Q: The target is UPF0102 protein SAMN04488120_10392, from Gammaproteobacteria.

Target sequence: MIRGAQAEDAALALLQRRGLELVARNFRCRGGELDLVMLDDDVLVIVEVRARTHPGFAGAAESVDARKRARLVAATQMFLLAYPHHAQRAVRFDLVAYDGNRAEWIQAAFDG

Starting nanobody, numbered sequentially: EVQLVESGGGLVQAGGSLRLSCVASGITISKRYMAWYRQPPGNERDWVATIHAEETYYADSVKGRFTVSRDNAKNTLYLQMNSLEPEDTATYYCWDVNDNIWGQGTLVTVSS

Co-folded model of the target and the binder:
Amino acid sequence: MIRGAQAEDAALALLQRRGLELVARNFRCRGGELDLVMLDDDVLVIVEVRARTHPGFAGAAESVDARKRARLVAATQMFLLAYPHHAQRAVRFDLVAYDGNRAEWIQAAFDG
Amino acid sequence: EVQLVESGGGLVQAGGSLRLSCVASGITISKRYMAWYRQPPGNERDWVATIHAEETYYADSVKGRFTVSRDNAKNTLYLQMNSLEPEDTATYYCWDVNDNIWGQGTLVTVSS
């Protein structure tokens, strides 16, 4: 079973092998936090990393609820004020979900 | 209570230099996302520079002329401004991105 910090490191490695470039990790602000901020060509990708902590439930990719989605959007807006050279990029929200050591990468998991 | 207090502004001739300081209290700035913004008279606030950890980023208009840095022992953020131009005239603000706290600003006037 992979733990939260290990899941983030694994997700970063996975995405880098797929050609994405790291911009920031663990960006925190009053309104929320961003696990990984990546570039996929010209697209700014906000990556939420989830690890299953309770066996027997549906897969870790099941949902990002509305409250979490709102916090991700708010933190992204703050990030873009700190890094305005990314502000003109399209923004995509991805999910990397771990079930044990098995990863599922869901691109555009929700609209921001 | 978090406070950011800027100082070091003033009147300077074009081509001159100034160093702005932002003294923080109530937080430790060493691991925070910190930024400088400026507001020219009658205009919106413009991003100047961002610093996080050892990484710095600059607006195109100030690259090569301005340097953001910090002194962790003094809990102070600096903006070294060289080769100043009249277009640099503005009130300069220090910003703690993580807690969304702004300083009161320090006025820089660059005469031709």

All structures and binding outcomes here are computed, not measured.

The first step mutates the nanobody with Y57F and N98F. In CDR2, Y57 rests against target Y83 and H85. In CDR3, N98 hydrogen-bonds to the target backbone at R28 and pairs backbone to backbone with R30. What happens?

A: Predicted affinity is far lower, and no reliable complex emerges. Phenylalanine cannot make asparagine's side-chain hydrogen bond and may crowd the target loop, though the two mutations cannot be judged separately. The starting design remains the template, the best design so far.

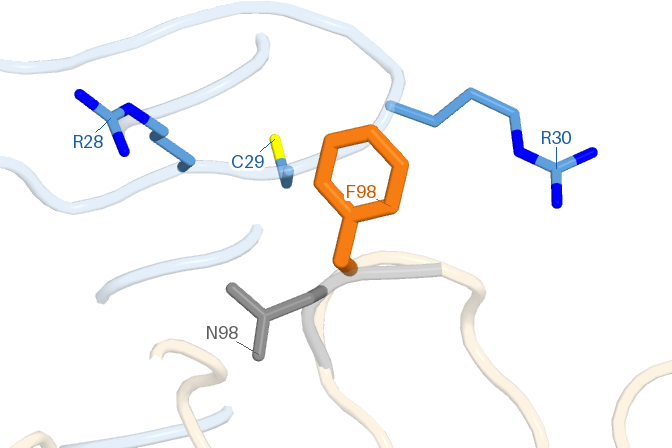
N98F beside target R28, C29 and R30, with the old side chain gray, the new one orange and target residues blue. Each close-up shows one of several predicted models, with close polar atoms joined by dashes; the description keeps to bonds found in a majority of the models.

Q: What about K31G with Y57H? K31, in CDR1, has no lasting contact with the target, while Y57 lies against target Y83 and H85.

A: This pair is predicted to strengthen binding and becomes the template. G31 also makes no stable contact, H57 keeps both of tyrosine's partners, and framework W47 gains a hydrogen bond to the backbone of target A82. The nanobody may settle slightly differently, but the contacts don't reveal which mutation is responsible.

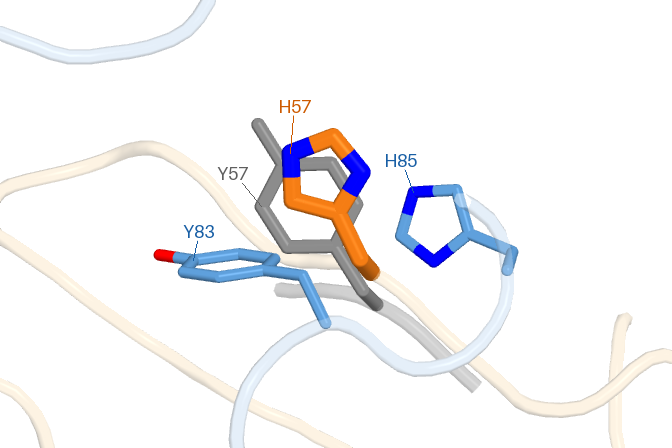
Y57H with target Y83 and H85.

Q: Next come H52Y and N98G. H52, in CDR2, only grazes target Y83, and N98 bonds to the target backbone at R28 and R30.

A: The variant is expected to be a much weaker binder, with no dependable placement on the target. Glycine removes a hydrogen-bonding side chain and may loosen CDR3, although the larger tyrosine could also interfere. Neither is kept.

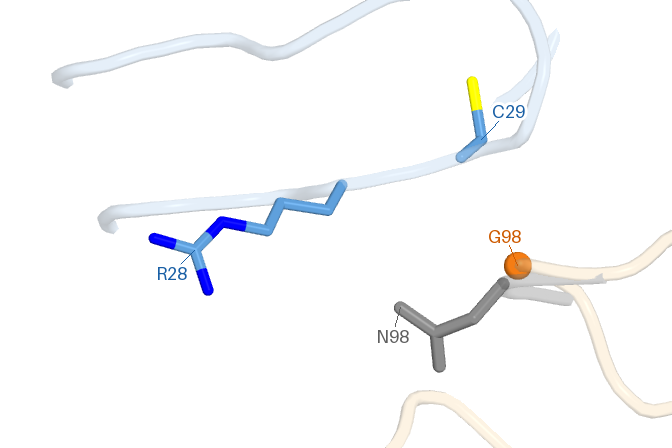
N98G near target R28 and C29, with the variant overlaid on the earlier design's pose.

Q: How do T50I, W95L and V97Y fare? T50, in CDR2, hydrogen-bonds to the backbone of target A82 and touches A82 and Y83. In CDR3, W95 covers target M78, L81 and A82, and V97 sits against F27 and A82.

A: They are far inferior by the score, so the template stands. The binding arrangement is uncertain. Losing a hydroxyl, shrinking one hydrophobic side chain and enlarging another could each spoil the fit around target A82.

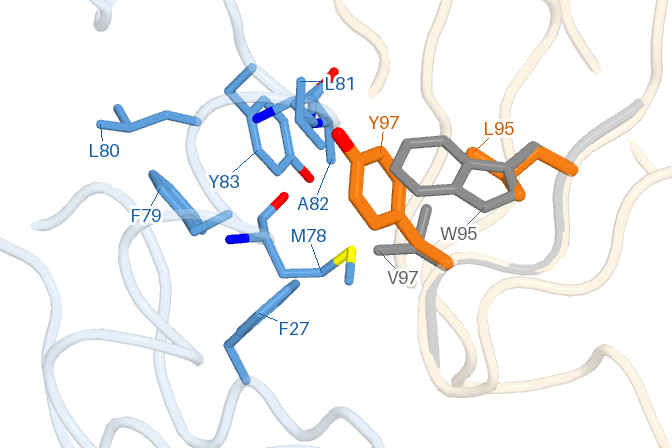
V97Y and W95L near target F27, M78, L81 and A82, with the variant superimposed on the earlier design's pose.

Q: Consider Y33V, V97F and N100D. Y33, in CDR1, hydrogen-bonds to the backbone of target R25 and lies against F27 and Y83. V97 touches target F27 and A82, and CDR3's N100 meets target M78.

A: Together they are predicted to weaken binding sharply, leaving no convincing complex, and are dropped. Valine probably covers the target's two aromatic rings poorly, phenylalanine may not fit at 97, and aspartate puts a charge beside a methionine.

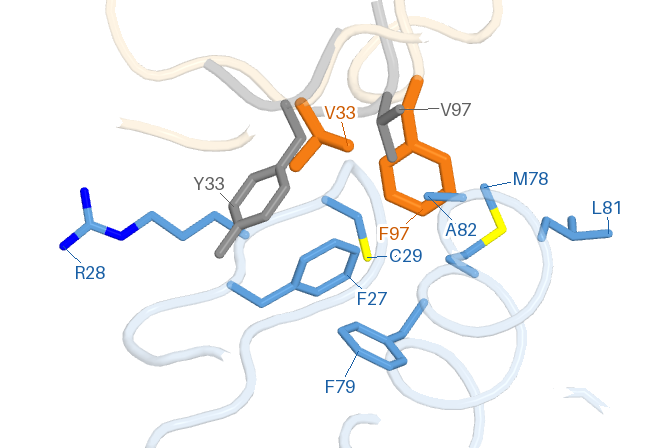
V97F and Y33V near target F27, R28, M78 and A82.

Q: And Y33R with N100G? The template's Y33 contacts target R25, F27 and Y83, and its N100 leans on target M78.

A: Predicted affinity is much lower, and the position on the target is unresolved. Flexible, charged arginine may be a poor substitute for a ring against F27 and Y83, while glycine has no side chain to offer M78. The template is unchanged.

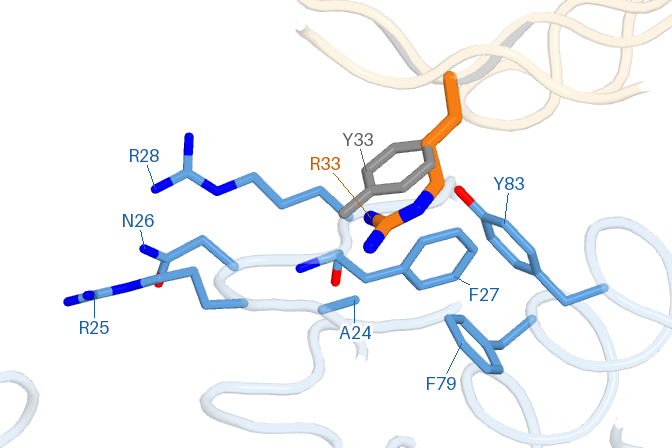
Y33R near target R25, F27 and Y83, with the variant placed on the earlier design's pose.

Q: The next step combines Y33L, V97L and D99S. Y33 and V97 share target F27, also reaching Y83 and A82 respectively, while D99 in CDR3 brushes target R30.

A: This is expected to be a far weaker binder, without a trustworthy pose, and it is set aside. Both leucines are hydrophobic, so shape may matter more than greasiness here. Serine also removes a negative charge near target R30, which clouds the interpretation.

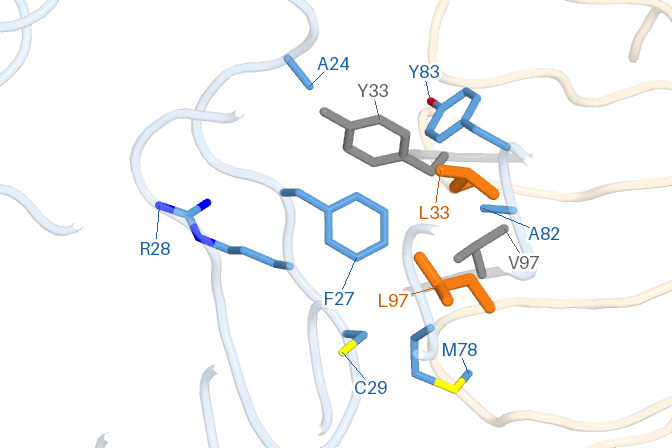
V97L and Y33L near target F27, A82 and Y83.

Q: What does Y33W do alone, replacing the tyrosine that bonds to the backbone of target R25 and rests on F27 and Y83?

A: It is superior by the score and becomes the template. W33 lies against target N26, F27 and Y83 and hydrogen-bonds to Y83. The bond to R25 goes, as do W47's bond to target A82 and T50's contact with target Y83. The broader indole, with its own hydrogen-bond donor, apparently more than repays those losses.

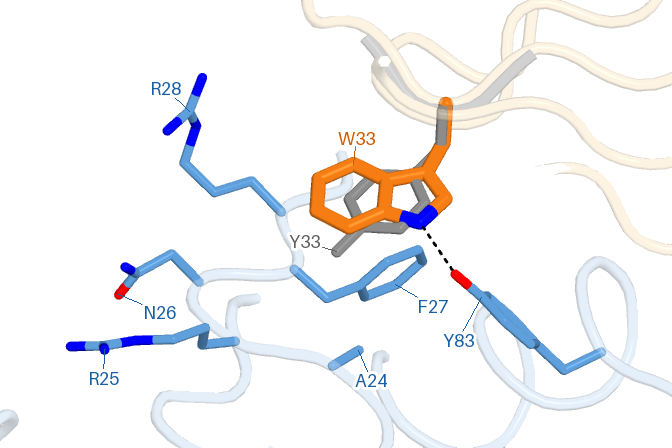
Y33W with target R25, N26, F27 and Y83.

Q: Now take D99G and N100Y. In this template, D99's backbone hydrogen-bonds to target R30, and N100 only just reaches target M78.

A: The pair is predicted to weaken binding greatly and is not carried forward. No credible complex is found. Glycine can still form backbone bonds, so added flexibility, lost charge or tyrosine's bulk are likelier explanations.

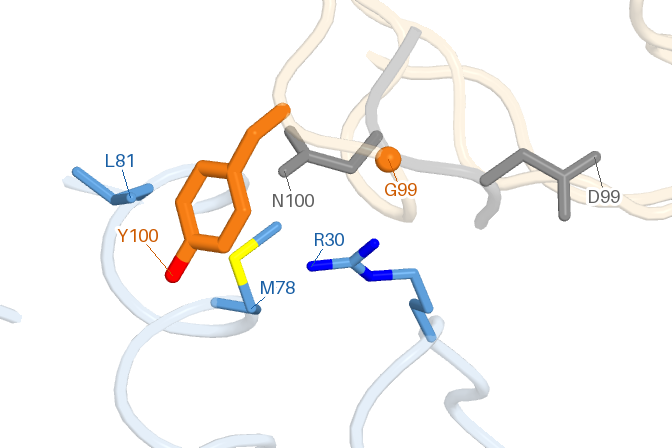
N100Y and D99G near target R30, M78 and L81.

Q: What follows from V97M and N98E? V97 nestles against target F27 and A82, and N98 holds the target backbone at R28 and R30.

A: Predicted affinity is far lower, with no well-defined pose, so the template stays. Methionine may be too long for valine's space. Glutamate might seem suited to the target's arginines, but its side chain cannot donate a hydrogen bond to a backbone carbonyl as asparagine's can.

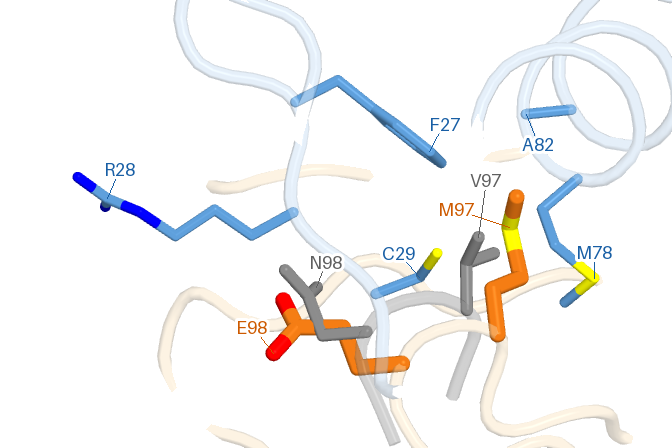
V97M and N98E near target F27, R28 and A82.

Q: How about R32D, H57E and N98T? R32, in CDR1, has no persistent target contact, H57 touches target Y83 and H85, and N98 bonds to the target backbone at R28 and R30.

A: The result is expected to be a stronger binder, and all three enter the template. D32 forms a salt bridge with target R28, and E57 retains histidine's partners. T98 preserves both hydrogen bonds and also presses against R28, as W33 now does. W47 regains its bond to target A82 and T50 its contact with Y83, while W95 loses touch with A82. Replacing a positive charge with a negative one near R28 plausibly helps, as may threonine's compact donor, but no mutation is isolated.

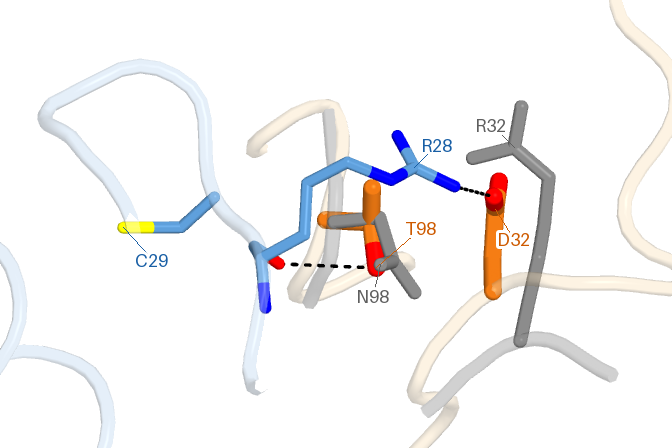
N98T and R32D with target R28 and C29.

Q: What of T50L by itself? T50 hydrogen-bonds to the backbone of target A82 and contacts A82 and Y83.

A: Binding is predicted to weaken, so threonine stays. L50 touches both residues but cannot make the hydrogen bond, and contact with target H85 passes from E57 to W47. The hydroxyl seems to be worth more than extra hydrophobic bulk.

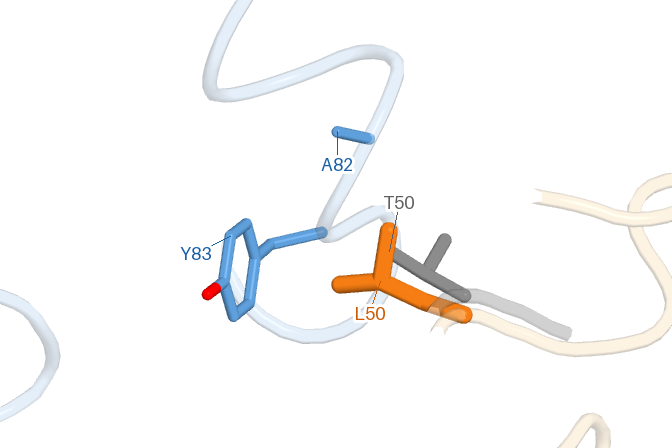
T50L beside target A82 and Y83.

Q: And W95F, where the tryptophan lies on target M78 and L81?

A: Predicted affinity is about the same, and the template keeps W95. F95 holds on to L81 but loses M78, which the nanobody's V97 now reaches. That compensation may be why a smaller ring suffices.

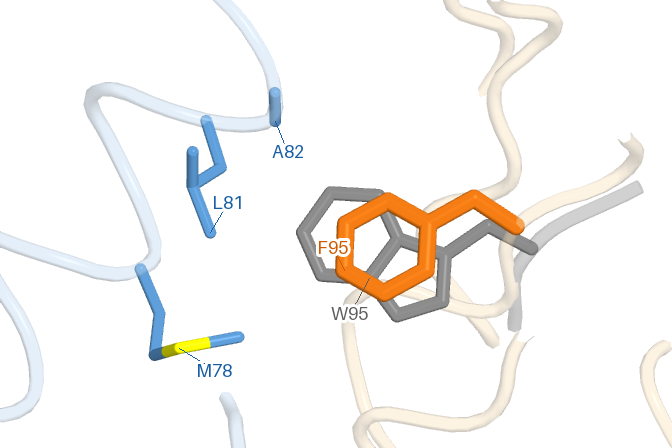
W95F with target M78, L81 and A82.

Q: Suppose W33Q, T50Y and W95L come together. W33 spans target N26, F27, R28 and Y83, hydrogen-bonding to Y83. T50 bonds to target A82 and touches Y83, and W95 meets target M78 and L81.

A: The combination is greatly inferior by the score and is discarded. Its placement on the target is unreliable. Two broad rings disappear, and tyrosine's hydroxyl probably extends too far to replace threonine's, so several causes are possible.

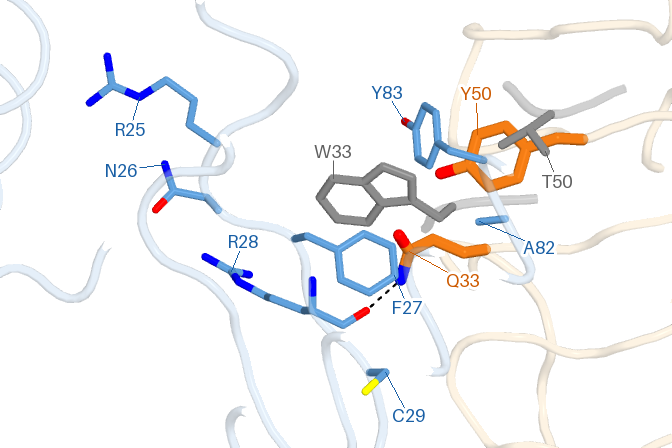
W33Q and T50Y near target N26, F27, R28, A82 and Y83.

Q: What happens with D32M and T50V? D32 makes the salt bridge to target R28, and T50 the hydrogen bond to the backbone of target A82.

A: Predicted affinity is lower, and neither is retained. M32 merely skims R28. V50 still touches target A82 and Y83, and W47 picks up target H85, but both polar links are gone. Valine nearly matches threonine's shape, which again points to the hydroxyl, though the lost salt bridge may contribute.

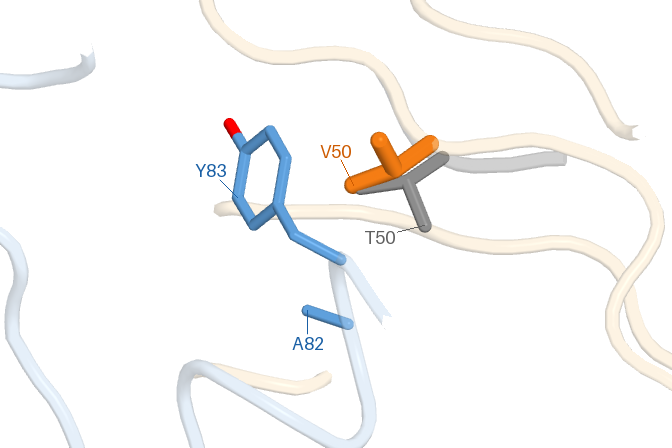
T50V beside target A82 and Y83.

Q: How do D99G and N100H compare with the template? D99 lightly touches target R30, and N100 rests on target M78.

A: They are expected to make a weaker binder, so the template holds. G99 still grazes R30, and H100 contacts both R30 and M78. These contacts don't explain the decline, though lost charge or a looser loop might.

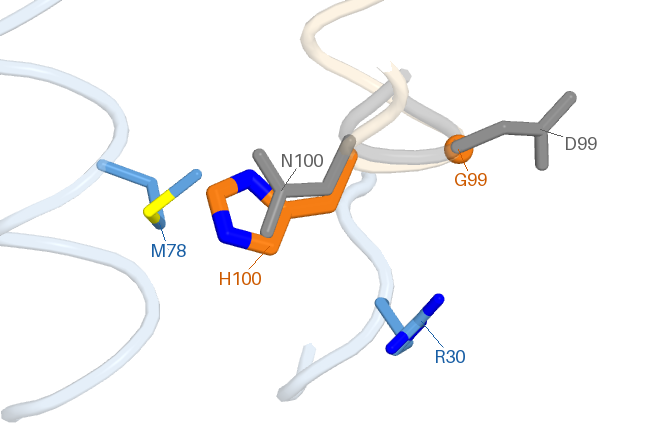
N100H and D99G near target R30 and M78.

Q: Which design is best overall?

A: The template from step 11, carrying K31G, R32D, Y33W, Y57E and N98T. Its predicted affinity is far higher than the starting design's, and its interface is modelled with confidence.

Final sequence: EVQLVESGGGLVQAGGSLRLSCVASGITISGDWMAWYRQPPGNERDWVATIHAEETEYADSVKGRFTVSRDNAKNTLYLQMNSLEPEDTATYYCWDVTDNIWGQGTLVTVSS

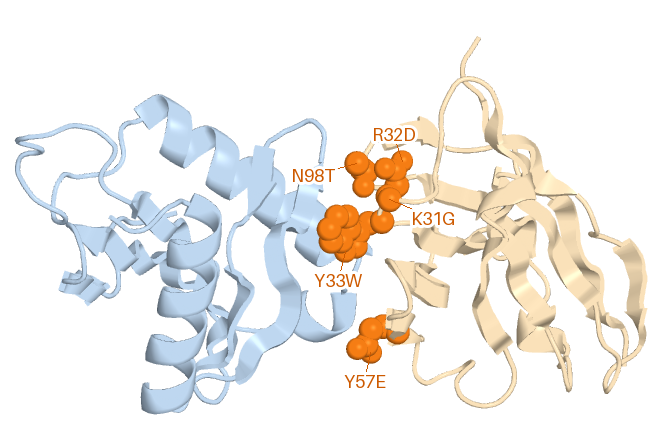
The whole final complex, with the target pale blue, the binder pale orange and side chains that differ from the start as orange spheres.

Q: What does this target want from a binder?

A: The predictions favor a binder that bridges the target's strand and loop at N26 to R30 and its helical region at M78 to H85. Binder position 33 needs a broad aromatic against target F27 and Y83, with tryptophan preferred over tyrosine. Tryptophan or phenylalanine at 95 covers target L81, and compact valine at 97 fits against F27 and A82.

Hydrogen bonds to the target backbone surround this core: binder Y37 to L81, W47 and T50 to A82, and T98 to R28 and R30. The predictions favor threonine's hydroxyl at 50, a small donor such as threonine or asparagine at 98, and aspartate at 32 facing target R28. Position 57 appears tolerant, while D99 and N100 are best left as they are.

They argue against purely hydrophobic side chains at 50. They also discourage losing the ring at 33 or 95, enlarging 97, and placing glycine at 98 to 100, although those warnings rest on combined mutations.